# Designing an antibody Fv against aryl-sulfate sulfotransferase

The target is aryl-sulfate sulfotransferase from Pseudomonadota (residues unprefixed): MCEYFVKADPIQYEQRTRTVRIRGALTSIRLENMAWDILAEMAEEENCTTNHLIGKFHDEILAHRGEVPNFASFLRVTCMRYLRRKLIAAERAVPNAQPLASEARPPRIAAVGGRS

The starting Fv (heavy chain H:, light chain L:, each numbered sequentially): VH: DVQLQESGPSLVKPSQTLSLTCSVTGDSIRDDAWSWIRKFPGNRLEYMGYVDSDDEAYYNPSLKSRISITRDTSKNQYYLDLNSVTTEDTATYYCANLVKDYWGQGTLVTVSA VL: DIVLTQSPATLSVTPGNSVSLSCRASQSVGNRLHWYQQKSHESPRLLIKYATTLESGIPSRFSGSGSGTDFTLSINSVETEDFGMYFCQQDHSFPFTFGGGTKLEIK

In silico complex, binder last:
Amino acid sequence: MCEYFVKADPIQYEQRTRTVRIRGALTSIRLENMAWDILAEMAEEENCTTNHLIGKFHDEILAHRGEVPNFASFLRVTCMRYLRRKLIAAERAVPNAQPLASEARPPRIAAVGGRS
Amino acid sequence: DVQLQESGPSLVKPSQTLSLTCSVTGDSIRDDAWSWIRKFPGNRLEYMGYVDSDDEAYYNPSLKSRISITRDTSKNQYYLDLNSVTTEDTATYYCANLVKDYWGQGTLVTVSA
Amino acid sequence: DIVLTQSPATLSVTPGNSVSLSCRASQSVGNRLHWYQQKSHESPRLLIKYATTLESGIPSRFSGSGSGTDFTLSINSVETEDFGMYFCQQDHSFPFTFGGGTKLEIK
Repeated sequence: MCEYFVKADPIQYEQRTRTVRIRGALTSIRLENMAWDILAEMAEEENCTTNHLIGKFHDEILAHRGEVPNFASFLRVTCMRYLRRKLIAAERAVPNAQPLASEARPPRIAAVGGRS
Repeated sequence: DVQLQESGPSLVKPSQTLSLTCSVTGDSIRDDAWSWIRKFPGNRLEYMGYVDSDDEAYYNPSLKSRISITRDTSKNQYYLDLNSVTTEDTATYYCANLVKDYWGQGTLVTVSA
Repeated sequence: DIVLTQSPATLSVTPGNSVSLSCRASQSVGNRLHWYQQKSHESPRLLIKYATTLESGIPSRFSGSGSGTDFTLSINSVETEDFGMYFCQQDHSFPFTFGGGTKLEIK
């Protein structure tokens, strides 16, 4: 277990800053390359660009909570939640599969583009 | 060390298209928004528009029907095309990244018969 | 478009004295108001970002204040190298806009 994780390609967790348009203003967001890759995958599934997806997330949080604190952290957590949902969906598609983490699932929160 | 350099004609005739290139060295243009800004005689600055990391462009409405901003990440360049120019388009043109405070040296373009 | 009105248009000062430059926005820009200096034959240079934050490498005699619609750039003890044009710029709402500028010149 530990050896697999410590041998990860360092480029995956190297941070990259990208400028994104949010509500008409330009804002820089700094995330790990792996997080950017997952956001791009999510955007492709939603038939939009990564910048548009991020803007939608921001607008939806603002509408729901009235403010957008710690947006980079939200994006990272959203990437993790997206991957967990895909794993759960893959488990349910395999006959006689054992649940991987069903009892430890995080609480549900509003998600981009749908229900969790 | 990041450098921005404008290139293109210094003299353009009325009704023609003004085409400029910004060459960027020392940093990739992939992840940022890249702008064109011009300064008229009399020291008035105008933000013309930008192209973002998704290749989407946003234009000052005063120029929207005449302006095109595009990029080529393989050459690390981005471009300005301004159509149907008049003498009122005579200005010094800057390529810039305002978020990082990168500016080219500026290039004077004169529109004259 | 958000109009930025700078005043005065020209400010004559003896080196060593302090000055304040005004920028007023036609509607609120929050703190997304930035100050640039442009000397003859040079590109603009960022001095102050987000109304009050001094850019790295800018002398501490420069300071910015204000929020919303009323902003001030202050220069304490003006030096001969400070003469030139000063512009405010907003990036709160597109299109982004510049003020008309204040020329700081020797008295």

All structures and binding effects here are computed, so experiments might show something different.

## The heavy-chain loops

Problem: How does predicted affinity change with H:A33M, in CDR-H1?

Solution: It falls. Alanine rests against L26, and methionine reaches T19 as well. However, H:Y50 shifts from L26 to R21, where L:F94 displaces H:Y58. The longer side chain probably crowds its neighbours.

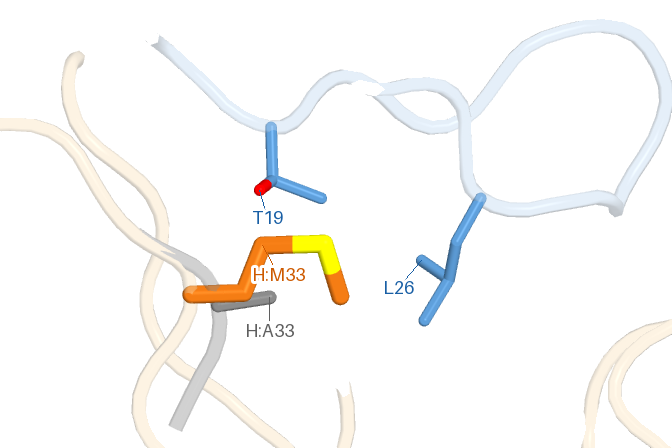
H:A33M beside T19 and L26, with the old side chain gray, the new one orange and target residues blue. Only one of the repeated predictions is pictured each time, with dashes for its possible hydrogen bonds; the discussion ignores those that don't recur across predictions.

Problem: True or false: H:D54G, in CDR-H2, costs some binding.

Solution: False; predicted binding is retained. Glycine gives up a salt bridge to R18 and hydrogen bonds to T49 and N51, while H:Y50 gains a bond to R21. Perhaps the lost bonds barely repay the cost of stripping water from aspartate.

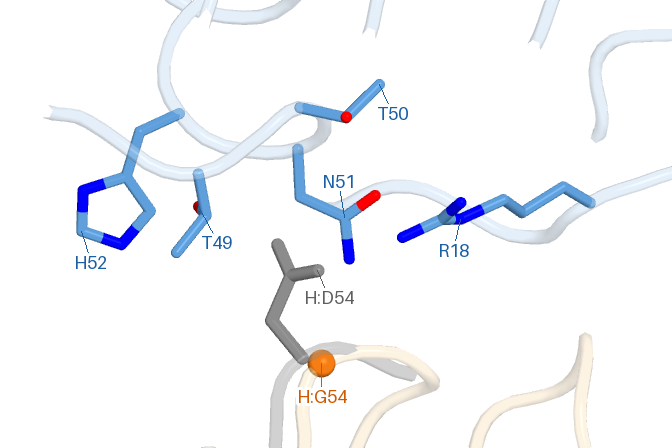
H:D54G with R18, T49 and N51.

Problem: Suppose we swap in H:S53R and H:Y58F, both in CDR-H2. Is that an upgrade?

Solution: No, a large predicted downgrade. Serine bonded to R18 and N51, and tyrosine lay against R21; the variant cannot be placed reliably. Arginine beside R18 could bring crowding and repulsion, though either edit may be responsible.

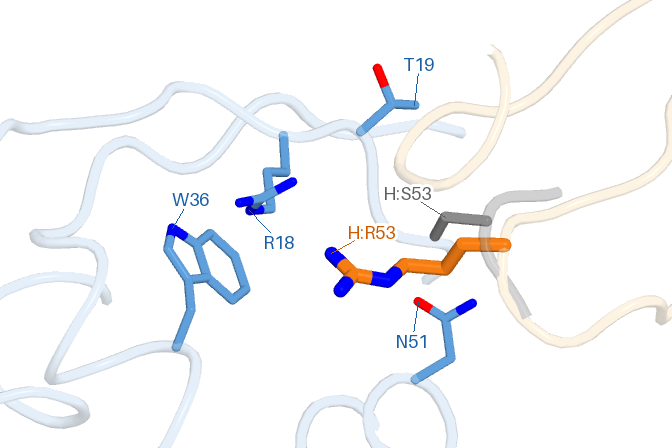
H:S53R with R18, T19 and N51.

## The light-chain loops and acidic side chains

Problem: Which way does affinity move with L:F96Y, in CDR-L3?

Solution: Upward, in the prediction. The ring still lies against L26, and the added hydroxyl is the likely source of a new hydrogen bond to the G24 backbone. H:Y50 also bonds to R21, but it did so earlier without a gain. This variant becomes the working design.

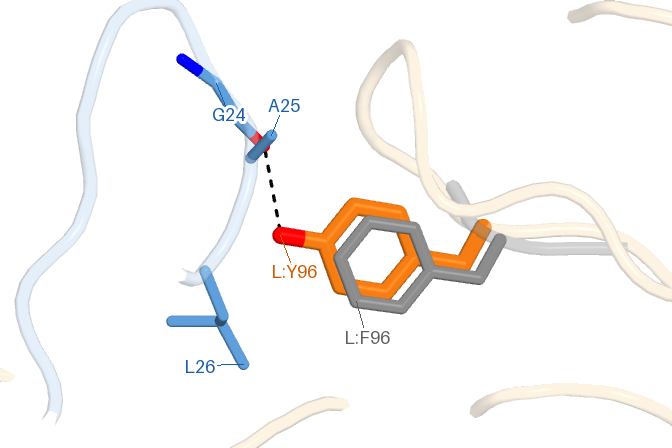
L:F96Y with G24, A25 and L26.

Problem: Do H:D31G in CDR-H1 and H:E56I in CDR-H2 leave binding intact?

Solution: No, they severely impair predicted binding. Glycine keeps the backbone hydrogen bond to T19 but loses the R16 salt bridge and the packing against R16 and R18. Isoleucine trades glutamate's bond to target H52 for contact with T49. Either loss could matter.

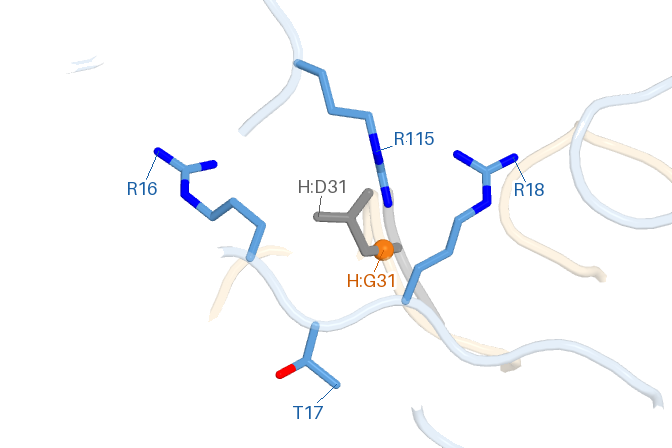
H:D31G with R16, T17 and R18.

Problem: Would H:D32N, in CDR-H1, strengthen the grip?

Solution: No, predicted binding stays roughly level. Asparagine bonds to T19 just as aspartate does, so the charge seems unnecessary. The working design keeps aspartate.

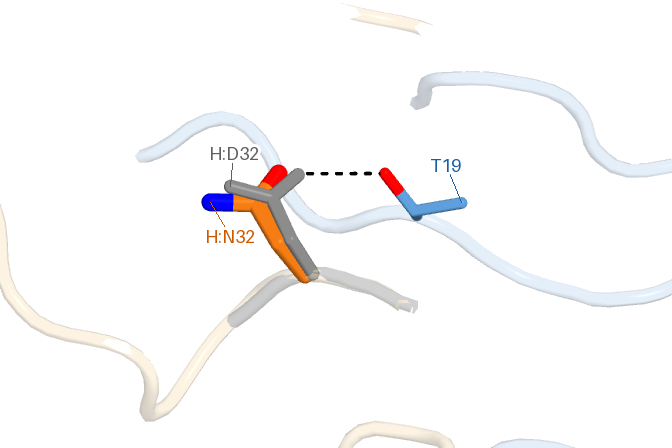
H:D32N beside T19.

Problem: What does L:E55Q, in CDR-L2, do to predicted affinity?

Solution: It holds steady. Neither side chain makes lasting contact with the target, which probably explains why removing the charge matters so little.

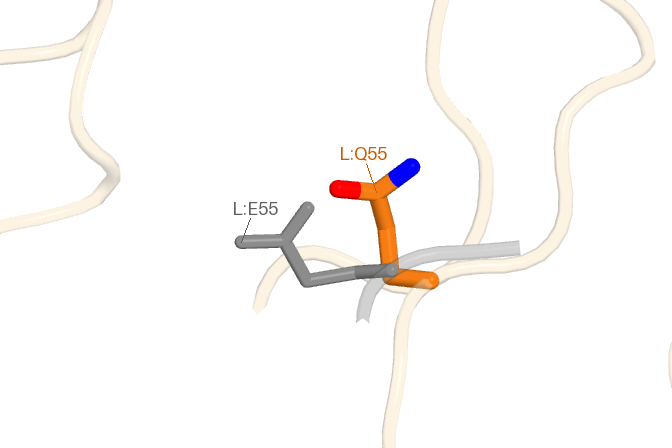
L:E55Q, with no target residue near enough to draw.

## Facing the target's arginines and L26

Problem: True or false: H:Y50R, in CDR-H2, costs some binding.

Solution: True, much of the predicted binding is lost. Tyrosine covers L26 and bonds to R21; with arginine, no dependable complex emerges. A positive charge plausibly suits neither a greasy leucine nor another arginine.

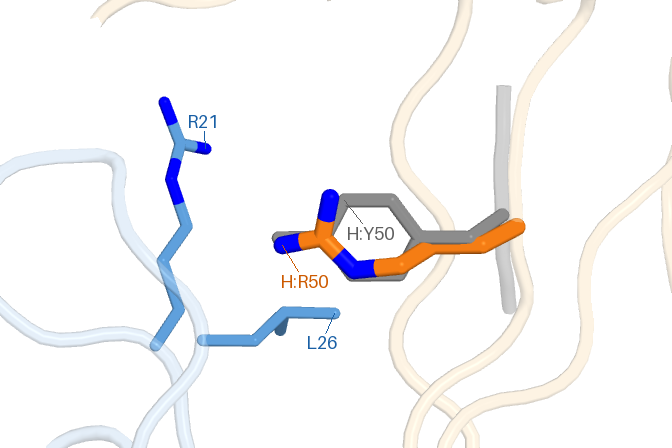
H:Y50R with R21 and L26.

Problem: Suppose we try H:R30D, in CDR-H1. Is that an upgrade?

Solution: No, the prediction is more of a wash. Arginine leans on R16 despite their like charges, whereas aspartate forms no lasting contact. Relieved repulsion and lost packing may cancel.

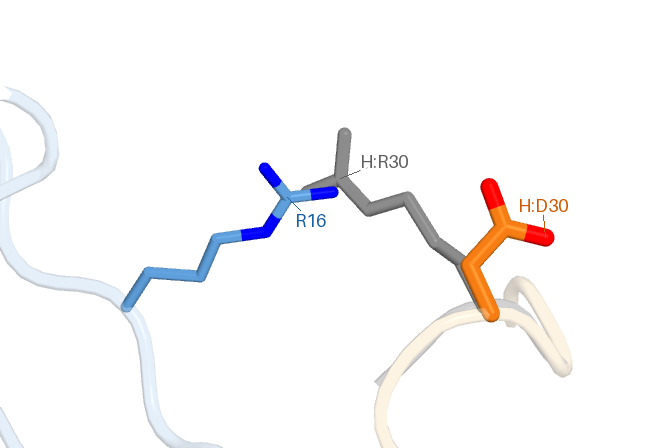
H:R30D near R16.

Problem: Which way does affinity move with H:D31W?

Solution: It is predicted to stay put. Tryptophan forfeits the R16 salt bridge but keeps the packing against R16 and R18 and the backbone bond to T19. Aromatic rings pair well with arginine, so covering these residues may serve as well as matching their charge.

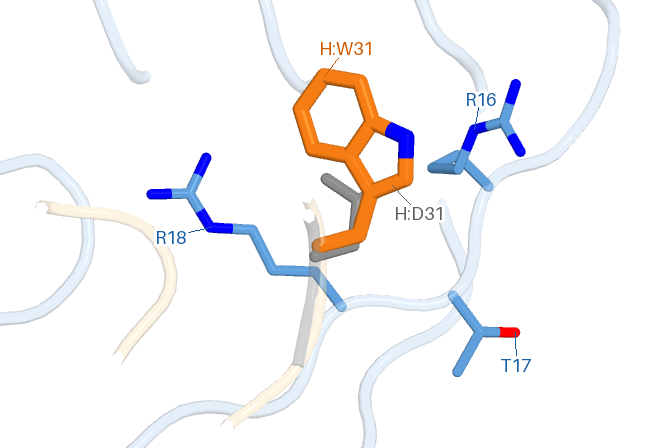
H:D31W with R16, T17 and R18.

Problem: Do H:Y50M and H:S53Y leave binding intact?

Solution: No, predicted binding drops sharply. Methionine touches R21 and L26 but loses the hydrogen bond. Tyrosine exchanges serine's bonds for one to the N51 backbone and spreads across R18, T19 and V20. Although H:D31 gains a salt bridge to R18, H:D54 loses its bonds to R18 and T49, and H:D52 its bond to N51. Bulk at H:53 may disrupt this polar network, but the edits cannot be separated.

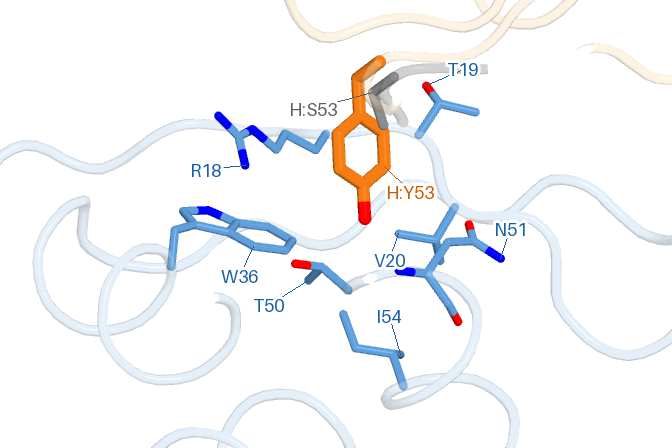
H:S53Y with R18, T19, V20 and N51.

Problem: Would H:Y50W together with L:Y96W strengthen the grip?

Solution: No, the modelled grip is far weaker. Both tyrosines flank L26, bonding to R21 and the G24 backbone respectively, and the variant finds no trustworthy placement. Two larger rings without hydroxyls may not fit around one leucine.

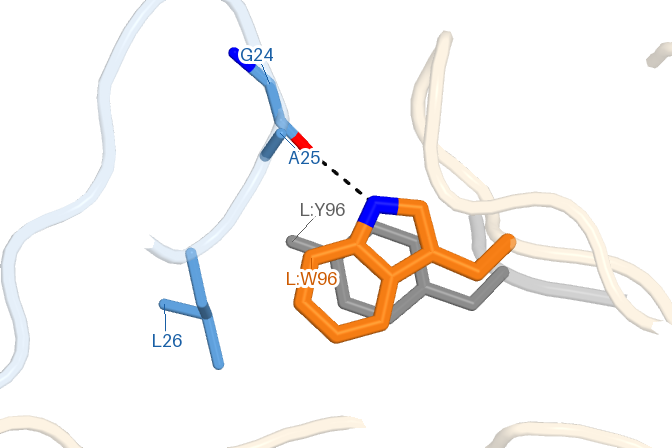
L:Y96W with G24, A25 and L26.

Problem: How does predicted affinity respond to H:D32T with L:D91F, in CDR-L3?

Solution: It holds steady. Threonine preserves the bond to T19, and phenylalanine only grazes G24 and A25, where aspartate grazed A25. Elsewhere, L:F94 meets R21 while L:R32 loses its bond to the L26 backbone, possibly an even trade.

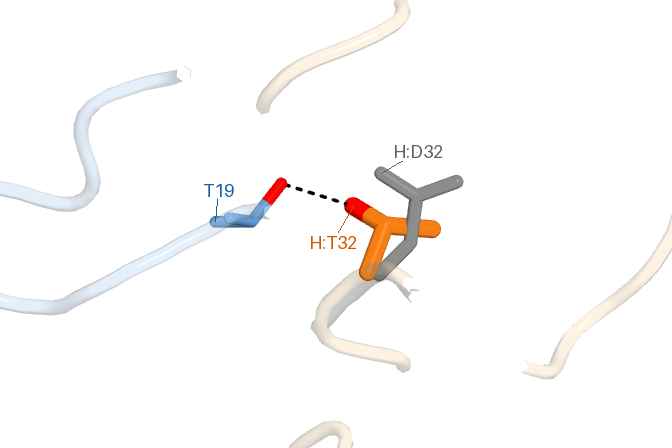
H:D32T beside T19.

## Around R18, T19 and R21

Problem: True or false: H:D32G with H:S53G costs some binding.

Solution: False; predicted binding rises greatly. Aspartate's bond to T19 and serine's bonds to R18 and N51 disappear, as does one bond from H:D54 to N51. In return, H:D31 adds a salt bridge to R18, H:A33 meets T19 and L:F94 meets R21. Glycine's small size and flexibility may let the loops settle more snugly, though neither edit can be credited alone. Both join L:F96Y in the working design.

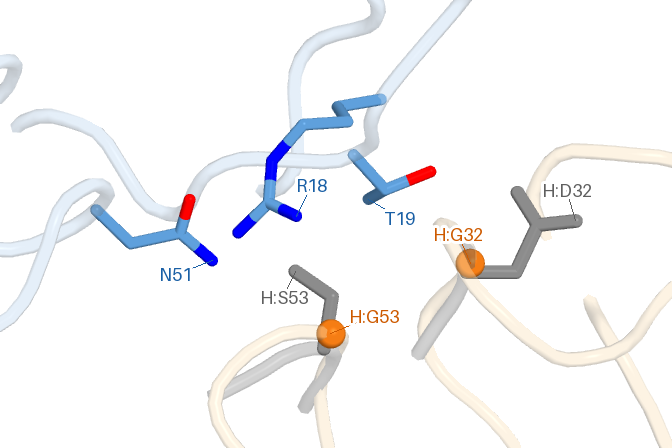
H:S53G and H:D32G with R18, T19 and N51.

Problem: Suppose we swap in H:Y58R and L:Y96R. Is that an upgrade?

Solution: No, a steep predicted downgrade. H:Y58 lay against R21 and bonded to target H52, while L:Y96 held G24 and L26. The variant's binding position is uncertain. Replacing two rings with positive charges probably suits this arginine-rich surface poorly.

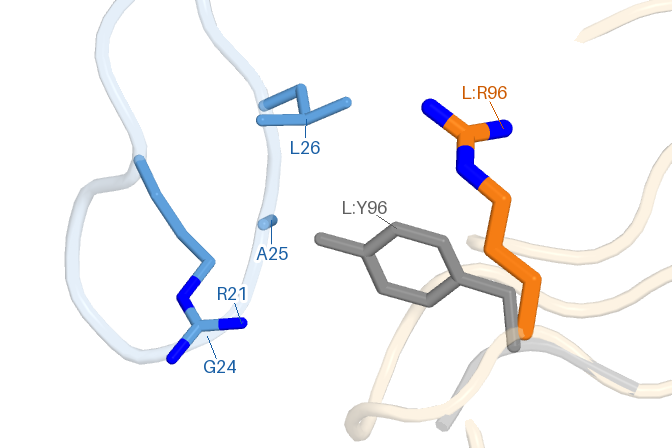
L:Y96R overlaid on the working design's pose, with R21, G24, A25 and L26.

Problem: Which way does affinity move with H:G32R and, in CDR-L3, L:F94Y?

Solution: Far downward, as modelled. Arginine, like glycine, only brushes T19. Tyrosine skims R21 and G24, where phenylalanine sat firmly against R21. These modest contact changes do not explain so large a drop.

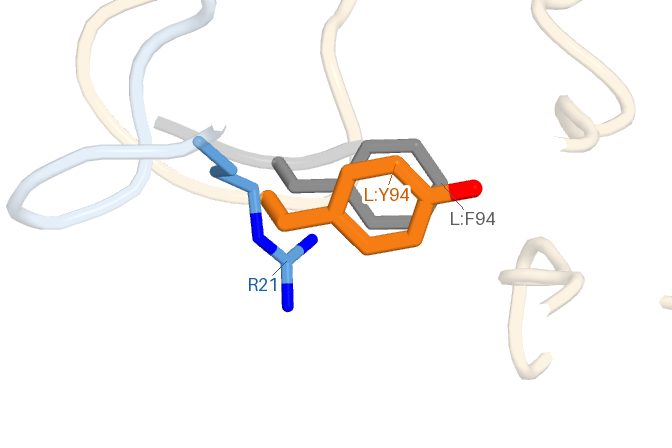
L:F94Y beside R21.

Problem: Do H:G53S and H:D54E leave binding intact?

Solution: No, they impair predicted binding. Serine restores its bonds to R18 and N51. Glutamate keeps the R18 salt bridge and adds bonds to N51 and the T50 backbone, but H:D31 loses its bridge to R18. The added bulk may undo the snug fit despite the extra bonds.

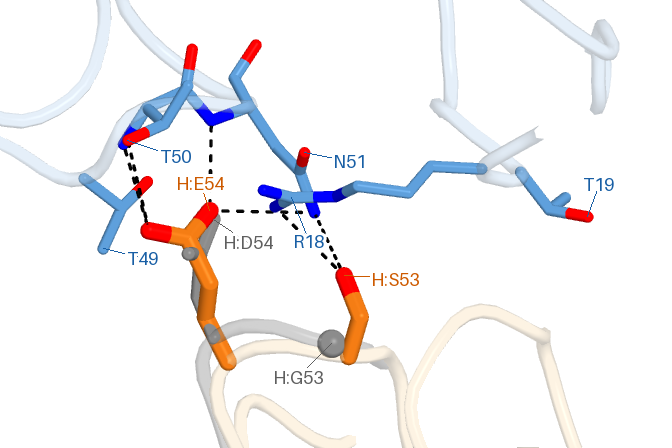
H:D54E and H:G53S with R18, T49, T50 and N51.

## What this target wants

The best design carries L:F96Y, H:D32G and H:S53G, and is predicted to bind far better than the start: VH: DVQLQESGPSLVKPSQTLSLTCSVTGDSIRDGAWSWIRKFPGNRLEYMGYVDGDDEAYYNPSLKSRISITRDTSKNQYYLDLNSVTTEDTATYYCANLVKDYWGQGTLVTVSA VL: DIVLTQSPATLSVTPGNSVSLSCRASQSVGNRLHWYQQKSHESPRLLIKYATTLESGIPSRFSGSGSGTDFTLSINSVETEDFGMYFCQQDHSFPYTFGGGTKLEIK

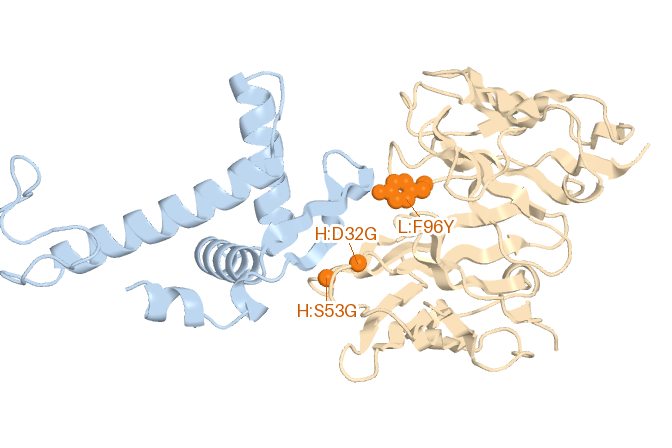
The final complex, target pale blue and binder pale orange, with side chains changed from the start as orange spheres.

Around target L26, the predictions favor tyrosines at H:50 and L:96, the latter also bonding to the G24 backbone, and a small alanine at H:33. H:V99 and L:R32 complete this patch, while the rings of H:Y58 and L:F94 lie against R21.

Along R16, R18 and T19, they favor a side chain at H:31 that covers the arginines, whether aspartate or tryptophan, and glycines together at H:32 and H:53. H:D52 and H:D54 supply polar contacts around N51, although H:D54 was dispensable in the starting design. H:30 and L:55 tolerated the charge changes tried.

The predictions argue against bulk at H:33 or H:53, against replacing the tyrosines around L26, and against adding arginine to this already positive interface, though much of that evidence comes from paired edits. They appear to reward a close fit more than additional hydrogen bonds.